Target, prefoldin subunit 5 from Saccharomycetales: MSQQKIDLTKLNLEQLNTVKQQFSQELQHFQQSLQALLVAKNKFLECIDDIKTISAKENENQSIMMPASSSLYIPAVIKDNQMFMVDVGTGYFVDKSAQDAIIFYQKKVDKLEKESLVIQNIIKEKGISASAIDQQIRQAAVKQHEDSKRNPQSAGAA

Starting binder, a 69-residue minibinder: SSEEERLELAAEQFLLSRDAFRDLAERQGISPEEFDRILGRAYAYPYFGPLDDEEIDELADRIIELANQ

The predicted pose of the binder on its target:
């Protein structure tokens, strides 16, 4: 739990609700980021599974149906099921053995798993902070009501 | 440009989050450089979504660079 520059106890009810709205938007940003990380991780896990399936010894020279488009498949033969072209970033492809390709993708999965854990912990800490903001809103509402009893001219009807 | 203005705001929020969560990074054994990358990516994702991980890395680099000015 880290320091905040804003002292919530000094804010009125309207200011607290504004802070809550901004905080909720920020939390949504981290939740969207976590979802994106999980999608990327699952993509790399699928690559690993595909490599393991294709590189099995029985698939050498295997006949397959290769998609030419989303609606059209053509018959093809896997001539070399031990070498793969791997996208290493920005459209740059490198030839790798099945083992090296799996290691490459596993490193990406491991990085994304660590990153997602960090983001999950940030989301959890912000959830605790959101509860603190809600508590301050309740306290500010109670104080405003009590101040209206003590000084009815300034509060009107409450 | 609106993209540059959004990145500048992201860099400001990045700095606040880095200061706020320094202890979390230490508890998880994460180097400051790795933590900066994770946060930079987290502030980049909402603008561009999950489509291109390498583009998110480039945006994270820009956010970190702006924050370190």
């Amino acid at each position: 739990m880290s320091q905040q520059k804003i002292d919530l106890t000094k804010l009125n009810l309207e200011q607290l609700n504004t802070v809550k709205q901004q905080f909720s938007q920020e939390l949504q940003h981290f939740q969207q980021s976590l979802q994106a990380l999980l999608v990327a991780k699952n993509k790399f896990l699928e690559c690993i599974d595909d490599i393991k399936t294709i590189s099995a010894k029985e698939n050498e020279n295997q006949s397959i149906m290769m998609p030419a488009s989303s609606s059209l498949y053509i018959p093809a033969v896997i001539k070399d099921n031990q070498m793969f072209m791997v996208d290493v970033g920005t459209g740059y492809f490198v030839d790798k053995s099945a083992q090296d390709a799996i290691i490459f993708y596993q490193k990406k999965v491991d990085k994304l798993e660590k990153e997602s854990l960090v983001i999950q912990n940030i989301i959890k800490e912000k959830g605790i902070s959101a509860s603190a903001i809600d508590q301050q809103i309740r306290q500010a509402a109670v104080k405003q009501h009590e101040d209206s009893k003590r000084n009815p001219q300034s509060a009107g009807a409450a | 440009s609106s993209e540059e203005e959004r990145l500048e705001l992201a860099a400001e929020q990045f700095l606040l989050s880095r200061d706020a969560f320094r202890d979390l990074a230490e508890r998880q054994g994460i180097s400051p450089e790795e933590f900066d990358r994770i946060l930079g990516r987290a502030y980049a994702y909402p603008y561009f979504g999950p489509l291109d991980d390498e583009e998110i890395d480039e945006l994270a680099d820009r956010i970190i660079e702006l924050a370190n000015q």

The site is mostly helical, with nonpolar target residues such as F30, L37, V118 and I122 among charged ones such as K111, E115 and E125. All structures and binding changes here are computed, not measured. Every replacement is in the binder, and each trial is compared with the working design, the best so far.

## Trial 1

Problem: What do D19S in helix 1 and F35I and Y45L in helix 2 do together?

Solution: They are predicted to be strongly deleterious. Originally F35 touches target V118, Y45 touches target A36 and L37, and D19 has no steady partner. The variant has no reliable pose, and no single replacement can be blamed.

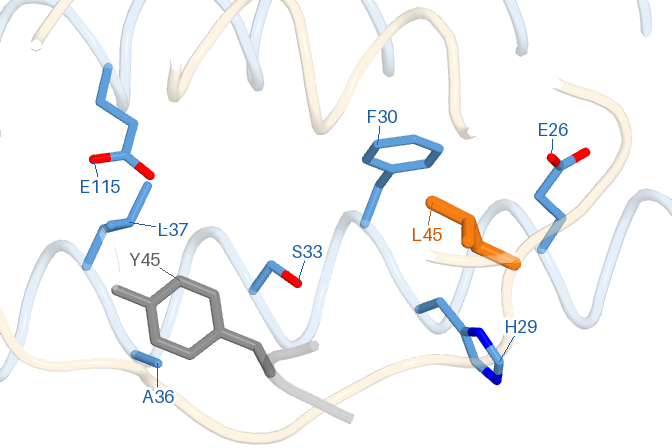
Y45L overlaid on the earlier pose near target S33, A36 and L37, with the old side chain gray, the new orange and the target blue. The close-ups each come from a single predicted structure, whose polar contacts are dashed; the description keeps to bonds found in a majority of the models.

## Trial 2

Problem: How does D57E in helix 3 fare?

Solution: It underperforms in silico. The longer acid forms a salt bridge with target K111, which aspartate only grazes. However, the binder shifts, separating its I38 from target I119 and loosening its R41 against target E115. These losses may outweigh the bridge.

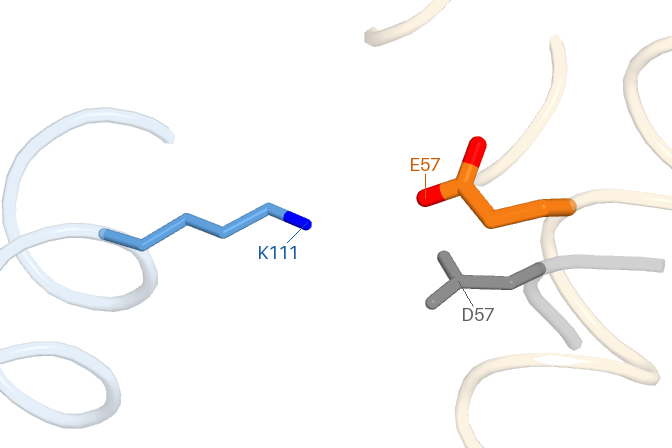
D57E beside target K111.

## Trial 3

Problem: What follows from Q28A in helix 1?

Solution: The prediction is strongly deleterious. Q28 only brushes target V118 and N121, so its contacts hardly explain why alanine leaves the placement uncertain.

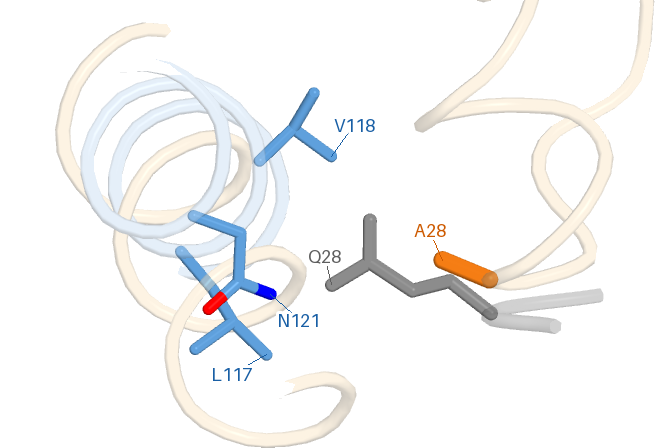
Q28A overlaid on the earlier pose near target V118 and N121.

## Trial 4

Problem: What does F35I do alone?

Solution: This variant underperforms in silico and has no dependable pose. Isoleucine is still nonpolar, but may lack the reach of the ring that rests on target V118.

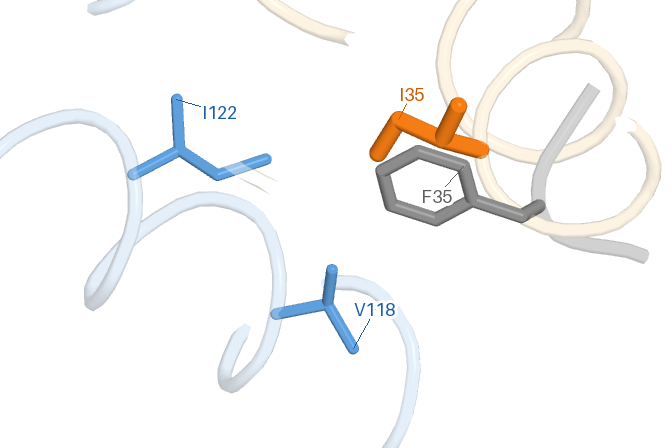
F35I beside target V118 and I122.

## Trial 5

Problem: And F35G?

Solution: Glycine is predicted to be strongly deleterious, again without a trustworthy pose. It removes the side chain that meets target V118 and may weaken helix 2. Both results suggest that this position needs bulk.

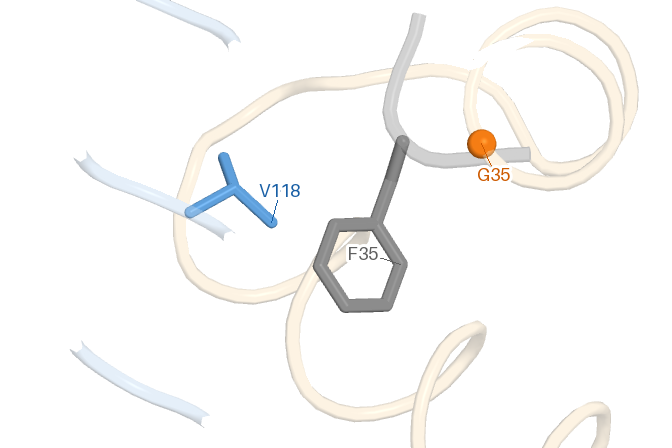
F35G beside target V118.

## Trial 6

Problem: How does Y45I in helix 2 compare?

Solution: It is predicted to be beneficial. Isoleucine keeps tyrosine's contacts with target A36 and L37 and adds S33, suggesting that a compact side chain sits better against this helix. Y45I enters the working design.

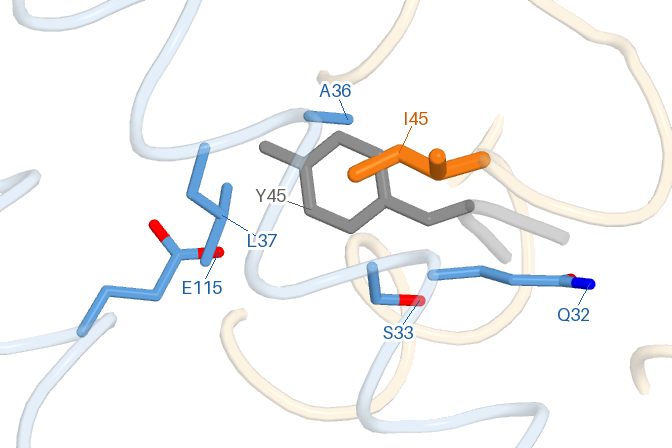
Y45I beside target S33, A36 and L37.

## Trial 7

Problem: What about L24I in helix 1, I30V in the following loop and R37Q in helix 2?

Solution: The set underperforms badly in silico, with no credible pose. Beforehand, L24 lies against target N121, I122 and E125, I30 meets target V118, and R37 has no steady partner. Valine might fall short of V118, but the effects cannot be separated.

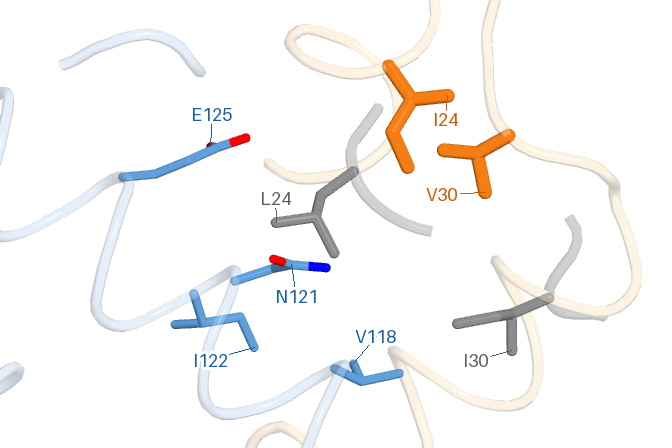
L24I and I30V overlaid on the earlier pose near target V118, N121, I122 and E125.

## Trial 8

Problem: What happens with I45L in helix 2 plus D53R and E54D in helix 3?

Solution: A strongly deleterious effect is predicted, and the pose is unresolved. In the working design, I45 meets target S33, A36 and L37, D53 grazes target K108, and E54 forms a salt bridge with that lysine. Adding a positive charge and shortening an acid there could both hurt.

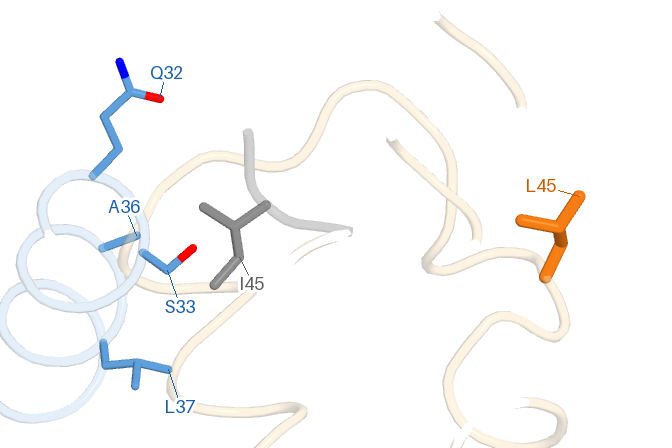
I45L overlaid on the earlier pose near target S33, A36 and L37.

## Trial 9

Problem: How do S17I and L24I in helix 1 fare with L59K in helix 3?

Solution: Together they outperform the working design in silico. Serine barely reaches target F30, whereas I17 rests on both H29 and F30. Position 24 trades target N121 for K126, and position 59 has no steady contact either way. Binder F21, A25 and L51 gain contacts with target L27, I122 and F44, respectively. Broader nonpolar packing plausibly helps, though no replacement earns sole credit. All three are carried forward.

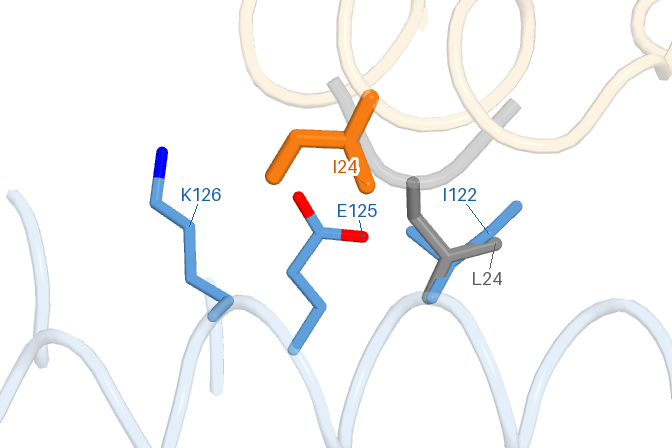
L24I, with the old binder overlaid on the new pose, near target I122, E125 and K126.

## Trial 10

Problem: What does L39F in helix 2 do?

Solution: It underperforms severely in silico. The ring keeps leucine's contact with target F30 and adds V118, I119 and I122. But the binder moves, and its I17, A20 and F21 lose target H29, E26 and L27, respectively. The extra bulk may pry helix 1 away.

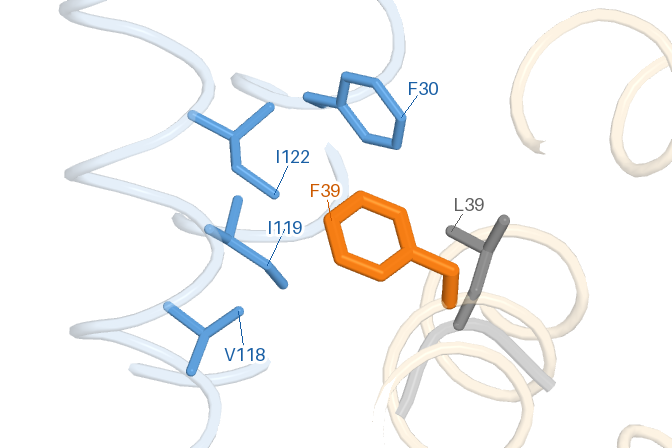
L39F among target F30, V118, I119 and I122.

## Trial 11

Problem: What comes of I24L and R27K in helix 1 with P50G in a loop?

Solution: The combination is predicted to be deleterious. Position 24 keeps its partners, but lysine loses arginine's salt bridge to target E125, and glycine loses proline's packing against target A40 and F44. Binder L51 also leaves target D87, G89 and K108, perhaps because the loop loosens. Gains elsewhere apparently do not compensate.

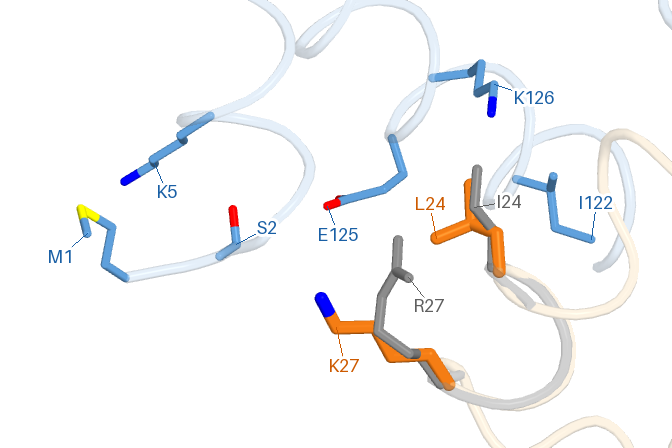
I24L and R27K near target I122, E125 and K126.

## Trial 12

Problem: How does I45F fare?

Solution: It is predicted to be strongly deleterious. The ring presses on target L37, A40 and L112, which isoleucine now only skims, while binder A25, P50 and L51 lose target I122, F44 and D87, respectively. Like the original tyrosine, it may be too bulky here.

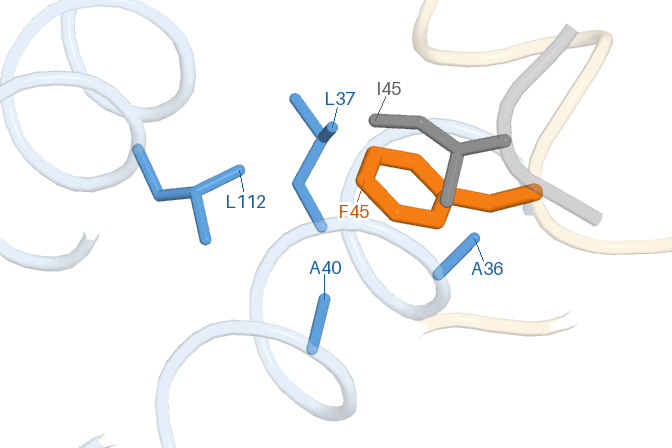
I45F near target A36, L37, A40 and L112.

## Trial 13

Problem: What about E26D and R27P in helix 1 with R41I in helix 2?

Solution: These underperform heavily in silico and yield no reliable pose. Binder E26 has no steady partner, but the arginines form salt bridges with target E125 and E115. Losing both bridges could contribute, as could proline disrupting the helix.

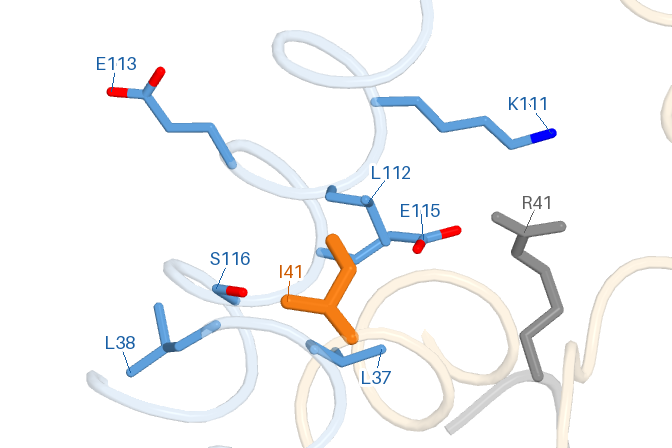
R41I overlaid on the earlier pose near target K111, L112 and E115.

## Trial 14

Problem: What do E26M, I38Y and D53E, one in each helix, do together?

Solution: They are predicted to be neutral and are not kept. Position 26 still lacks a steady contact. Y38 retains target E115 and V118 but loses I119, while E53 keeps the salt bridge to target K108 and adds one to K111. Gains and losses may cancel.

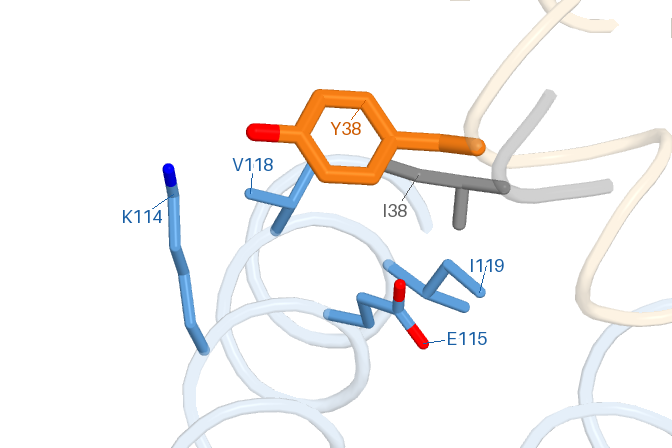
I38Y near target E115, V118 and I119.

## Trial 15

Problem: How does I17L compare?

Solution: The prediction is neutral, so isoleucine stays. Leucine also covers target H29 and F30 and adds E26, while binder Y43 loses its packing on target S33. Either nonpolar side chain seems to serve.

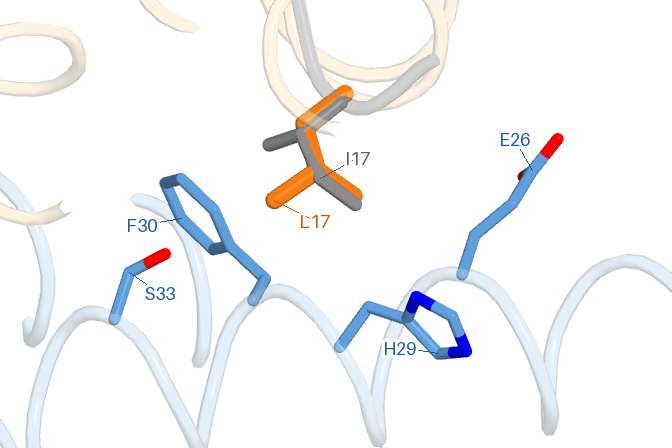
I17L beside target E26, H29 and F30.

## Trial 16

Problem: What follows from I17N in helix 1, R41F in helix 2 and D52E in a loop?

Solution: The variant underperforms sharply in silico, and the binder shifts. N17 leaves target H29 and F30 to hydrogen-bond with K126. F41 meets target L37 but forfeits the salt bridge to E115. E52 loses aspartate's contact with target G89 and its hydrogen bond to the T90 backbone. Any of these could contribute.

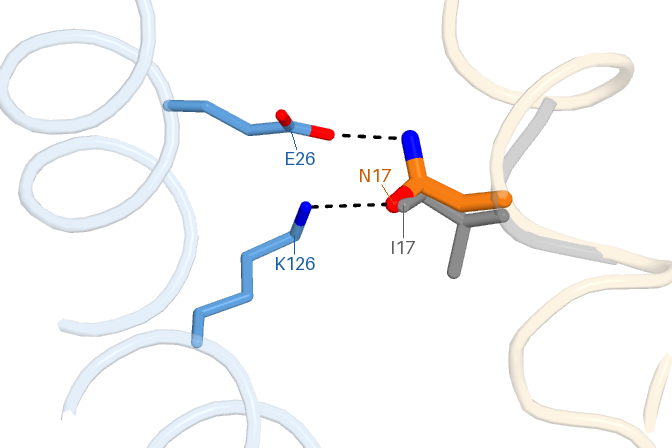
I17N, with the old binder overlaid on the new pose, near target E26 and K126.

## Trial 17

Problem: And I24M in helix 1, I38N in helix 2 and D52H in a loop?

Solution: They are predicted to be strongly deleterious, leaving the pose uncertain. Beforehand, I24 contacts target I122, E125 and K126, I38 contacts target E115, V118 and I119, and D52 hydrogen-bonds to target T90. Polar asparagine may suit the V118 and I119 patch poorly, but it is not tested alone.

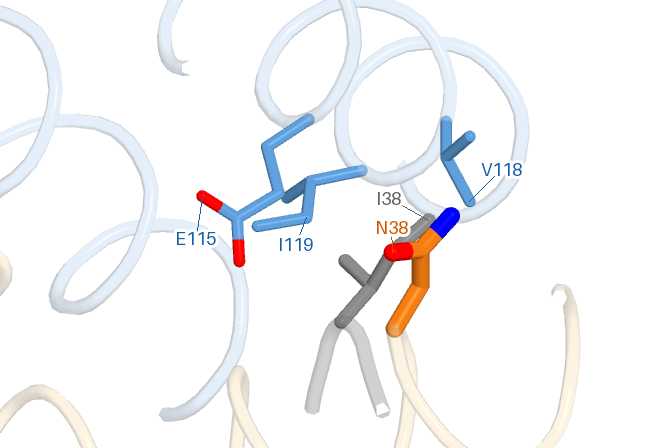
I38N overlaid on the earlier pose near target E115, V118 and I119.

## What the target wants

The best design carries S17I, L24I, Y45I and L59K, and far outperforms the start in silico: SSEEERLELAAEQFLLIRDAFRDIAERQGISPEEFDRILGRAYAIPYFGPLDDEEIDEKADRIIELANQ

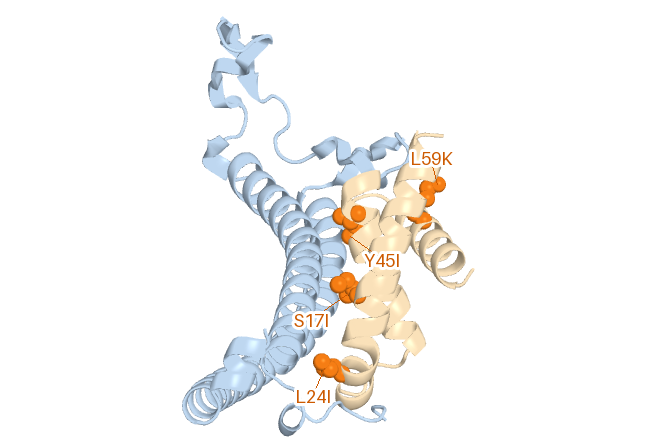
The final complex, with the target pale blue, the binder pale orange and changed side chains as orange spheres.

The predictions favor nonpolar packing around target F30, V118 and I122, supplied by binder I17, F21, I24, F35, I38 and L39. Position 17 accepts isoleucine or leucine, 35 prefers its ring, and 39 and 45 do better with aliphatic side chains than aromatic ones. Binder P50 and L51 extend the packing to target F44.

Around this core, the predictions favor keeping binder Q28 near target N121, and R27 and R41 paired with target E125 and E115. They also favor D52 at the target T90 backbone and an acid at 53 facing target K108, although the support for these charged positions comes from combined replacements. Avoid trimming F35 or Q28, and avoid larger side chains that gain local contacts at the expense of packing elsewhere.